# Design review: a minibinder against a bacterial anti-sigma factor antagonist

Target, a bacterial anti-sigma factor antagonist (possibly one domain of it): MRFEIENKDDGVILHLEDKIIGDGATQLKNIFEELIDSGIRWIIIDLADVPLMDSSAIGSIIMAYLKIKERNGKLVLLYAQKSILDVLNITKLNTLFEIYDNMQTALKAIESISQNS

Starting design, a three-helix minibinder of 68 residues: SEERMRELLEEYKRLYHRLMRAIESGEADPEELARLVRDMQRVIEKLMEEFGISEEEVFELIEAFLAQ

The two are predicted to dock like this:
């Protein structure tokens, strides 16, 4: 799995690329731990180039969501592909996550938390 | 059989409630969450394979079953 972190004032856009399975899921878990430890208030996960995630990758995203929510932050998904949407729908995790198909809409969703300094 | 389908739907319901409780409690760990998601997917796959139905049809069965 490849990734790029686009830093913003109080949050990040995490651009992920390729399948997130096996060692990639472990890599994703470690990325979330470092980001959350740095004290950011929000994460946008860009999934445009991610065709597949295993259950460990999904579990890591749930944990990141819970940890950032605990500090009154927000984690949202952006550009989730059909394969990922299907897993979220059938497991009902689609009721947990905010999922966007437009970057500007995703940025607007997290602006209320940051107060758009 | 009808009994087998009900067994799988009950297993899904049990896993779903465990996942939601783990999320709400704040005490879940990544391995438990991953296992719950994986097990729910396995139940979905069993429903599809054993009854020759699509993923969309399984989704409809689950929605109807949980609404009871």
């Amino acid at each position: 799995m490849r990734f790029e972190i686009e830093n913003k004032d109080d949050g990040v856009i995490l651009h992920l690329e390729d399948k997130i399975i096996g060692d990639g899921a472990t890599q994703l878990k470690n990325i979330f731990e470092e980001l959350i430890d740095s004290g950011i208030r929000w994460i946008i996960i860009d999934l445009a180039d991610v065709p597949l995630m295993d259950s460990s990758a999904i579990g890591s995203i749930i944990m990141a969501y819970l940890k950032i929510k605990e500090r009154n932050g927000k984690l949202v998904l952006l550009y989730a592909q059909k394969s990922i949407l299907d897993v979220l729908n059938i497991t009902k995790l689609n009721t947990l996550f905010e999922i966007y198909d437009n970057m500007q809409t995703a940025l607007k969703a997290i602006e209320s938390i940051s107060q758009n300094s | 059989s009808e009994e087998r389908m009900r067994e799988l739907l009950e297993e899904y319901k049990r896993l779903y409630h465990r996942l939601m409780r783990a999320i709400e409690s704040g005490e879940a760990d990544p391995e438990e969450l991953a296992r719950l998601v994986r097990d729910m997917q396995r139940v979905i796959e069993k429903l599809m394979e054993e009854f020759g139905i699509s993923e969309e049809e399984v989704f409809e069965l689950i929605e109807a079953f949980l609404a009871q």

The site was largely helical and hydrophobic. Binder helix 2 lay along target S55, I58, I62 and M63 and continued to T91 and I90. Helix 1 covered target I62, K92, L93 and L96 and hydrogen-bonded to the backbone of I90, while helix 3 approached D86, N89, I90 and K92.

All structures and changes in binding described here were computed, and none was checked by experiment. Each mutant was made from the incumbent, the best design at that point, and compared with it; mutations were carried forward only where stated.

## Helix 3 and the middle of helix 2

E56→Q was predicted to be harmless but brought no gain. Neither side chain at this helix 3 position kept a contact with the target, so removing the charge probably left the interface undisturbed.

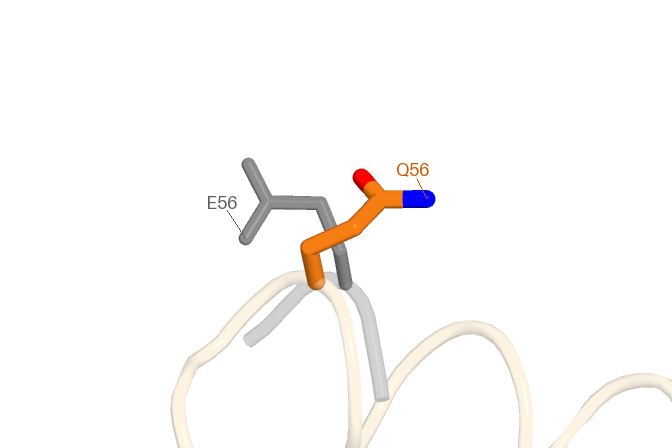
Binder E56→Q, old side chain gray and new one orange; target residues, blue in close-ups, are too distant to appear here. Dashes in these pictures mark polar contacts in a single prediction; the text goes by what most predictions agree on, which may be fewer bonds.

With A34→H, computed binding went down sharply. The helix 2 alanine had rested against target S56 and made a backbone hydrogen bond to S55, whereas the mutant could not be placed reliably on the target. Such a close approach probably left no room for an imidazole ring.

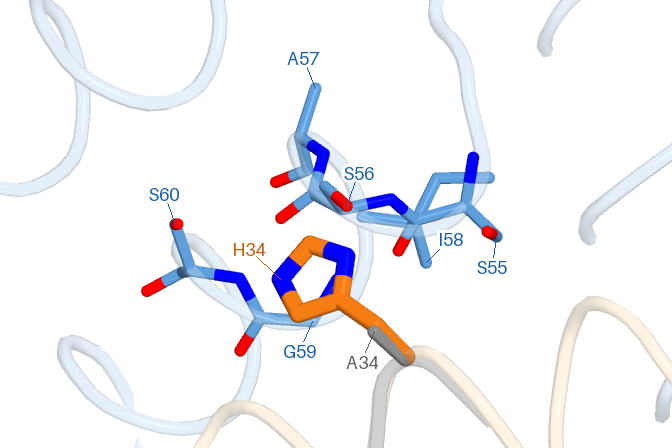
Binder A34→H laid onto the earlier design's pose, beside target S55 through S60.

F59→I was predicted to improve binding and gave a new incumbent. The helix 3 phenylalanine had touched target N89 and I90; isoleucine kept only I90. The contacts alone did not explain the gain, though a compact aliphatic group may have fitted there more easily than a ring.

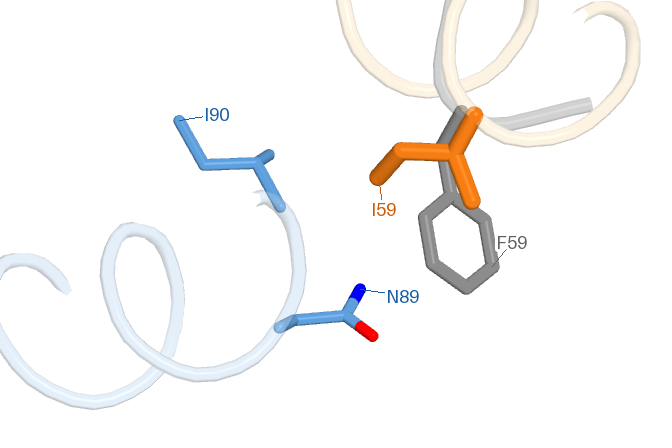
Binder F59→I with target N89 and I90.

E55→Q made a better predicted binder and was kept. The glutamate had packed against target I90 while sitting near the negatively charged D86. Glutamine, similar in size but neutral, lay against both, which suggested relief of a charge repulsion.

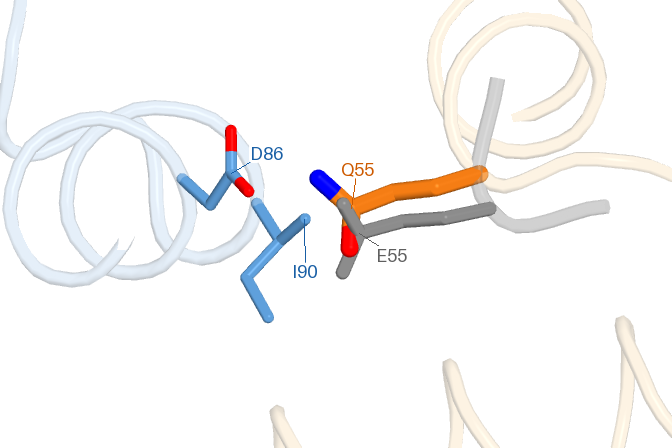
Binder E55→Q with target D86 and I90.

## Helix 1 and the target segment from I90 to L96

Y12→V + L66→I was predicted to be very harmful. Binder Y12 had hydrogen-bonded to the target's I90 backbone, and binder L66 had leaned on target K92; the mutant gave no dependable complex. Valine's side chain cannot make that bond, a plausible cause, although neither mutation was tested alone.

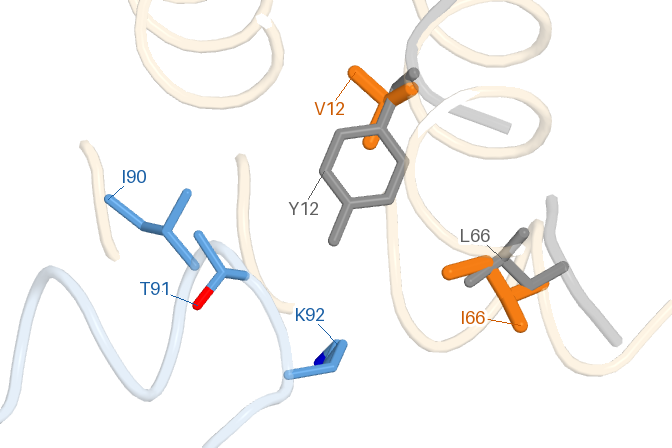
Binder Y12→V + L66→I with target I90, T91 and K92.

L19→F + I23→M + L66→M was a far poorer predicted binder. In the incumbent, L19 had met target L93, I23 had met target I62, L66 and L96, and binder L66 had met target K92. The mutant's placement was uncertain. All three replacements were hydrophobic, so size or shape was the likelier problem.

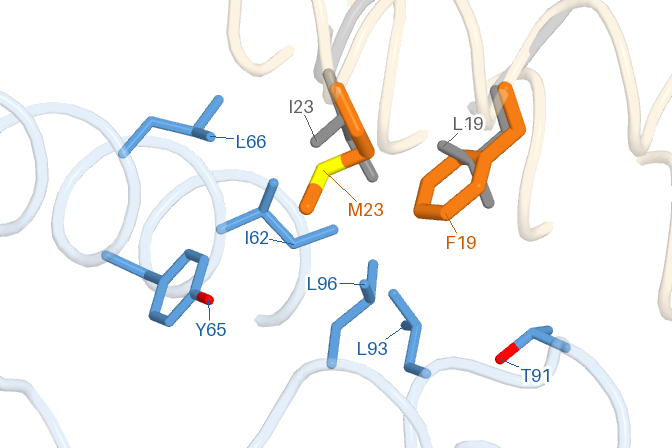
Binder L19→F + I23→M with target I62, Y65, L66, T91, L93 and L96.

Y16→L + A34→Y + I59→V was predicted to impair binding severely. The original residues had contacted target K92, the S55 and S56 pair, and I90, respectively, and no trustworthy arrangement emerged without them. A ring at position 34 recalled the histidine mutant, but the other mutations may have contributed.

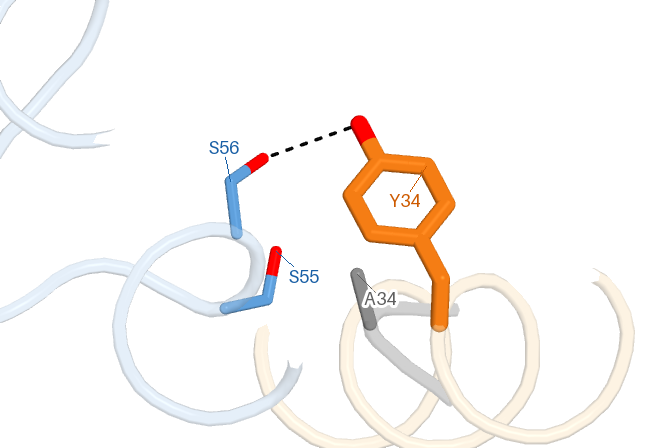
Binder A34→Y with target S55 and S56.

## The binder loop and its neighboring helices

For A28→N + L33→V + R38→K, computed binding went far down. Binder A28 had only grazed target M63 and L66, as R38 had S55, while L33 had packed against target I62 and M63. Shortening the leucine may have loosened that patch, but the modelled complex was too uncertain to tell.

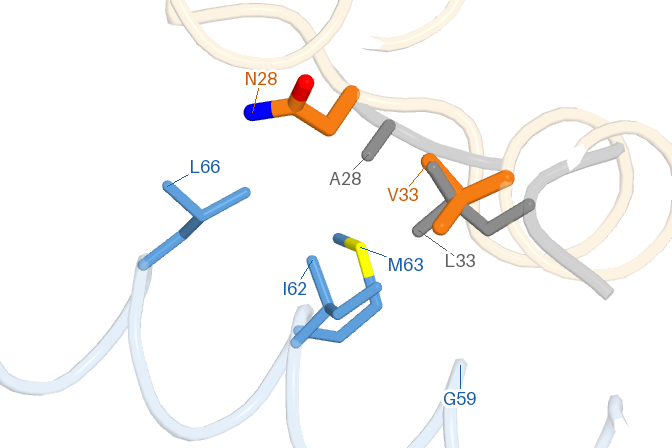
Binder A28→N + L33→V with target G59, I62, M63 and L66.

A28→L + I44→V + I59→W was a poorer predicted binder. L28 brushed target M63 but no longer L66, and V44 preserved the contact with target I90. W59 reached beyond I90 to N89 and K92. The result fitted the earlier preference for isoleucine over a ring at 59, without isolating it.

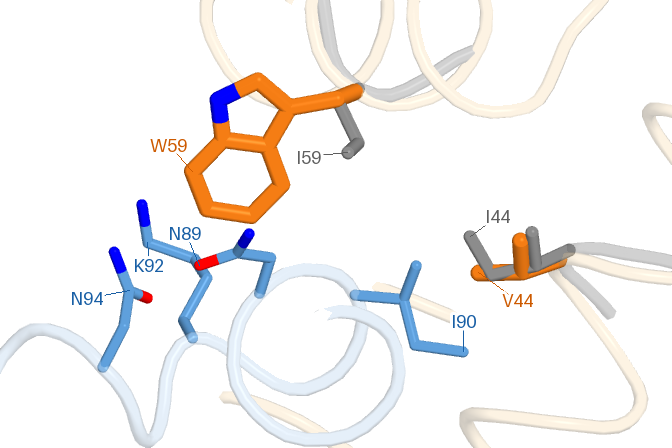
Binder I44→V + I59→W with target N89, I90, K92 and N94.

Y12→F + A28→P was predicted to be strongly harmful. Proline made fuller contact with target M63 and L66 than alanine had. However, F12, lacking the tyrosine hydroxyl, lost the hydrogen bond to target I90 and scarcely reached that residue. Binder Q41 also left I90, and Q55 left target D86. The missing bond seemed the likeliest cause.

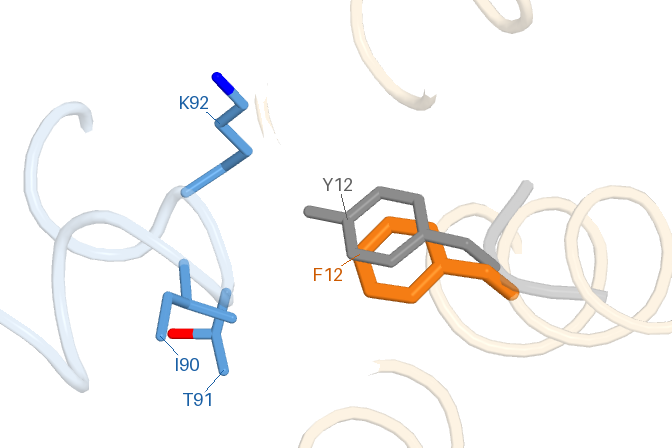
Binder Y12→F with target I90, T91 and K92.

## Helix 2 across target S55, V87 and T91

With L19→V + P30→A + Q41→M, computed binding went up, and all three mutations entered the incumbent. V19 gave up target L93 for glancing contacts with T91 and K92, while A30 kept target M63 and added L66. Where Q41 had met target V87 and I90, M41 met S55, I58 and V87.

The binder also shifted. Y12 gained packing against target I90, and M20 and I23 against K92; I23 left target I62, L33 left M63, and A34 lost its hydrogen bond to S55. Flexible, nonpolar methionine plausibly suited target I58 and V87, but no single mutation could be credited.

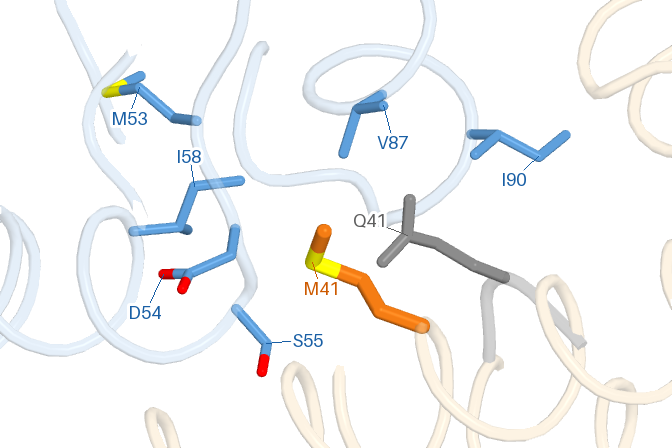
Binder Q41→M with target M53, D54, S55, I58, V87 and I90.

R38→A left computed binding about level and was not retained. Arginine had lain against target S55, which alanine hardly reached, and binder I59 regained contact with target I90. The long, charged side chain appeared dispensable.

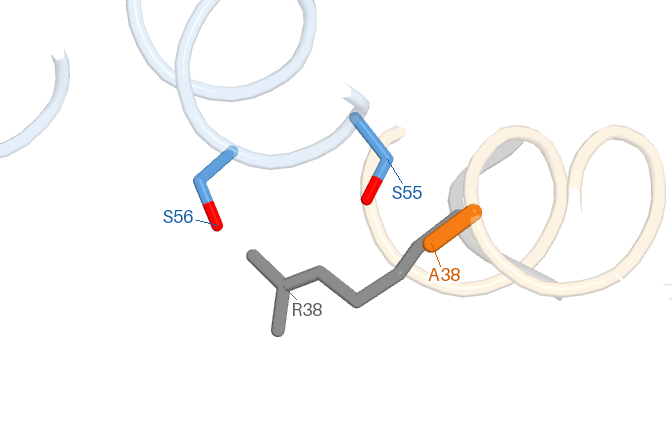
Binder R38→A with target S55 and S56.

M40→K was predicted to impair binding greatly. Methionine had sat against target T91, and the lysine mutant found no convincing position on the target. The side chains are similar in length, so the cost probably came from burying a charge without a partner.

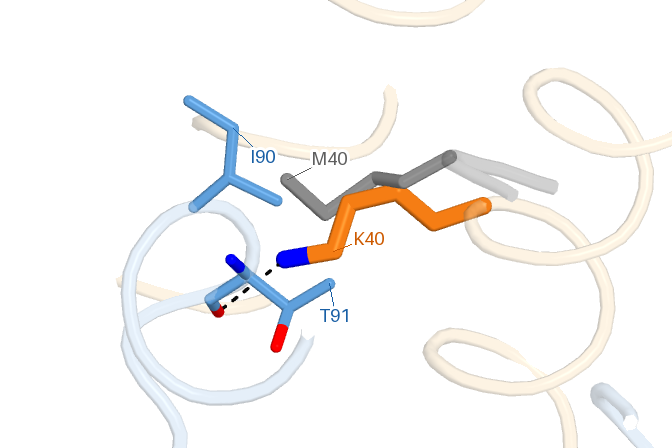
Binder M40→K with target I90 and T91.

## The surface of helix 1

M20→D was predicted to be helpful and was carried forward. Methionine had simply packed against target K92; aspartate kept that contact and added a salt bridge. Pairing a carboxylate with the lysine's positive charge was the probable source of the gain, and binder I59 also picked up target I90.

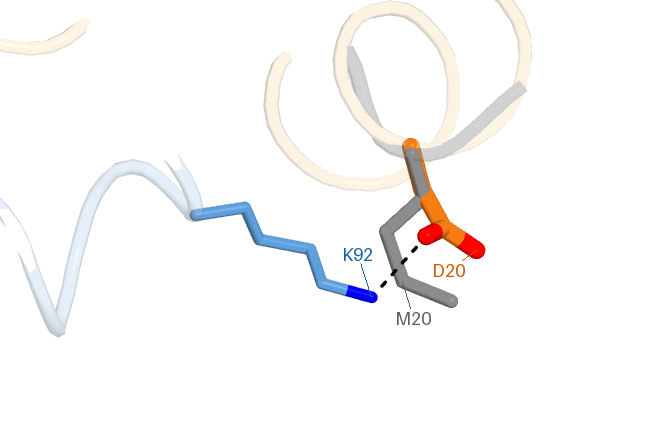
Binder M20→D with target K92.

E11→R made neither a better nor a poorer predicted binder. Neither residue engaged the target steadily, which probably explained why even a charge reversal was tolerated.

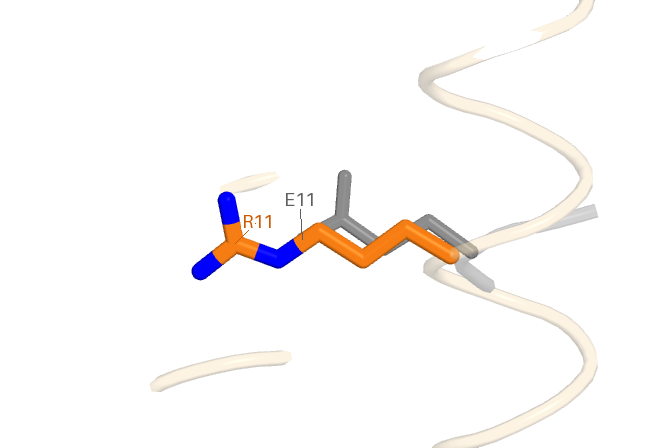
Binder E11→R, with no target residue near enough to draw.

## The flanks near target M63 and I90

A30→L + A34→E + I62→F sent computed binding steeply down. L30 added target I62 to its contacts with M63 and L66, and E34 lay against target G59 as alanine had. Binder F62 largely lost the isoleucine's packing against target I90. Elsewhere, binder I44 gained target I90, but E31 lost M63 and V37 lost T91. The larger side chains may have disturbed how the helices sat, though their effects could not be separated.

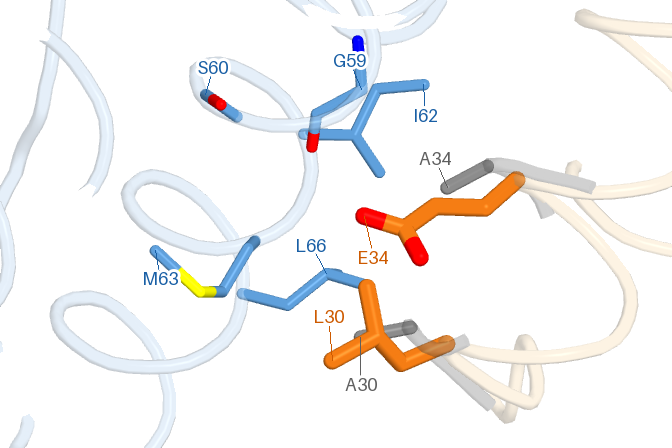
Binder A30→L + A34→E with target G59, S60, I62, M63 and L66.

E56→R was predicted to be harmless, and the incumbent stood. Like glutamate and glutamine before it, arginine formed no lasting target contact, so charge seemed to matter little here.

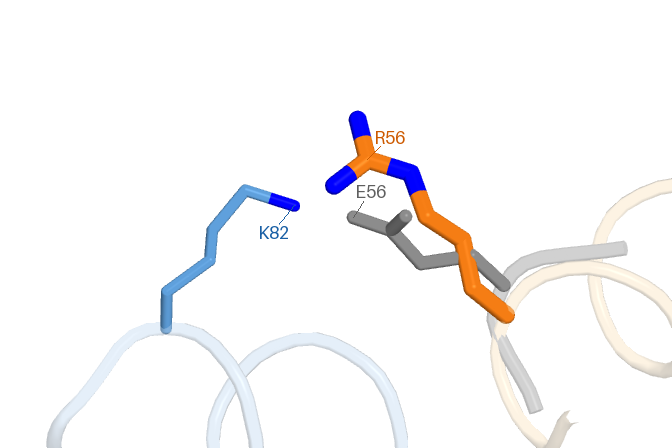
Binder E56→R with target K82.

Y12→H + A28→P was predicted to improve binding, and both mutations were kept. Histidine preserved tyrosine's packing and its hydrogen bond to the target's I90 backbone, while proline turned a marginal contact with target L66 into a full one. Binder Y16 and I44 gained target I90, and A34 left G59. Proline had also been present in the Y12→F mutant, so the contrast pointed to the value of a hydrogen-bond donor at 12, although the incumbent had changed in between.

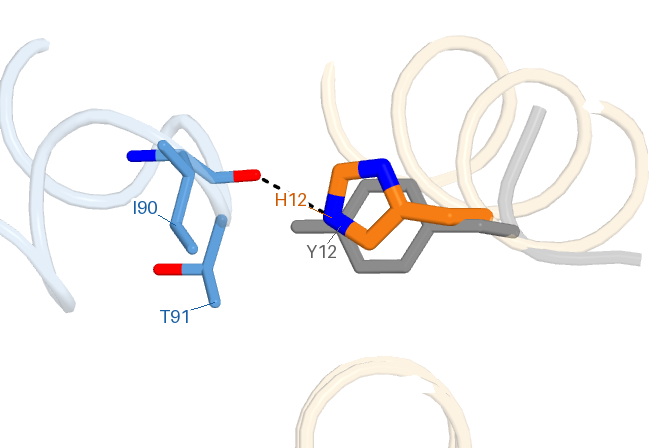
Binder Y12→H with target I90 and T91.

## The whole interface

The best design carried Y12→H + L19→V + M20→D + A28→P + P30→A + Q41→M + E55→Q + F59→I. It was a far better predicted binder than the start, and its interface was modelled with confidence.

Final sequence: SEERMRELLEEHKRLYHRVDRAIESGEPDAEELARLVRDMMRVIEKLMEEFGISQEEVIELIEAFLAQ

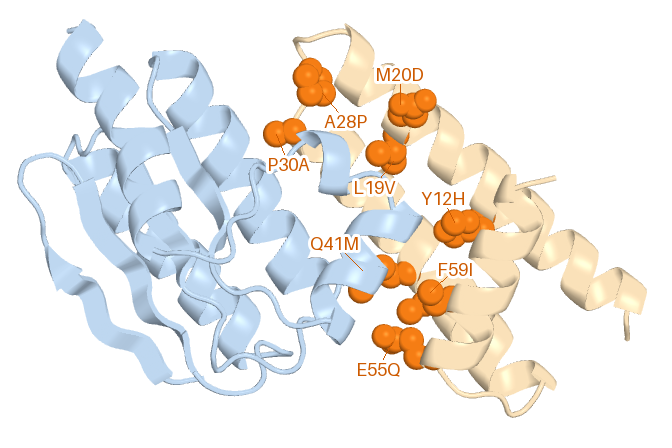
The final complex, target pale blue and binder pale orange, with side chains that differ from the start shown as orange spheres.

The predictions favored a binder built around target I90, T91 and K92. Binder position 12 needed a donor that reached the I90 backbone, either histidine or tyrosine. Y16 spanned all three residues, nonpolar M40 covered T91, and an acid at 20 paired with K92. Binder isoleucines 44, 59 and 62 gathered around I90, and neutral glutamine was preferred to glutamate at binder position 55.

Across the rest of the site, the favored design used mostly hydrophobic packing: M41 against target I58 and V87, L33 and V37 against target I62, I23 against target L96, and compact P28 and A30 against target L66. Support for these came from contacts or combined mutations. Binder positions 11, 38 and 56 tolerated the changes in charge that were tried.

The predictions argued most directly against bulk at binder position 34 and a positive charge at 40. Less directly, they disfavored losing the donor at 12 or placing an aromatic ring at 59, even when that ring reached more of the target.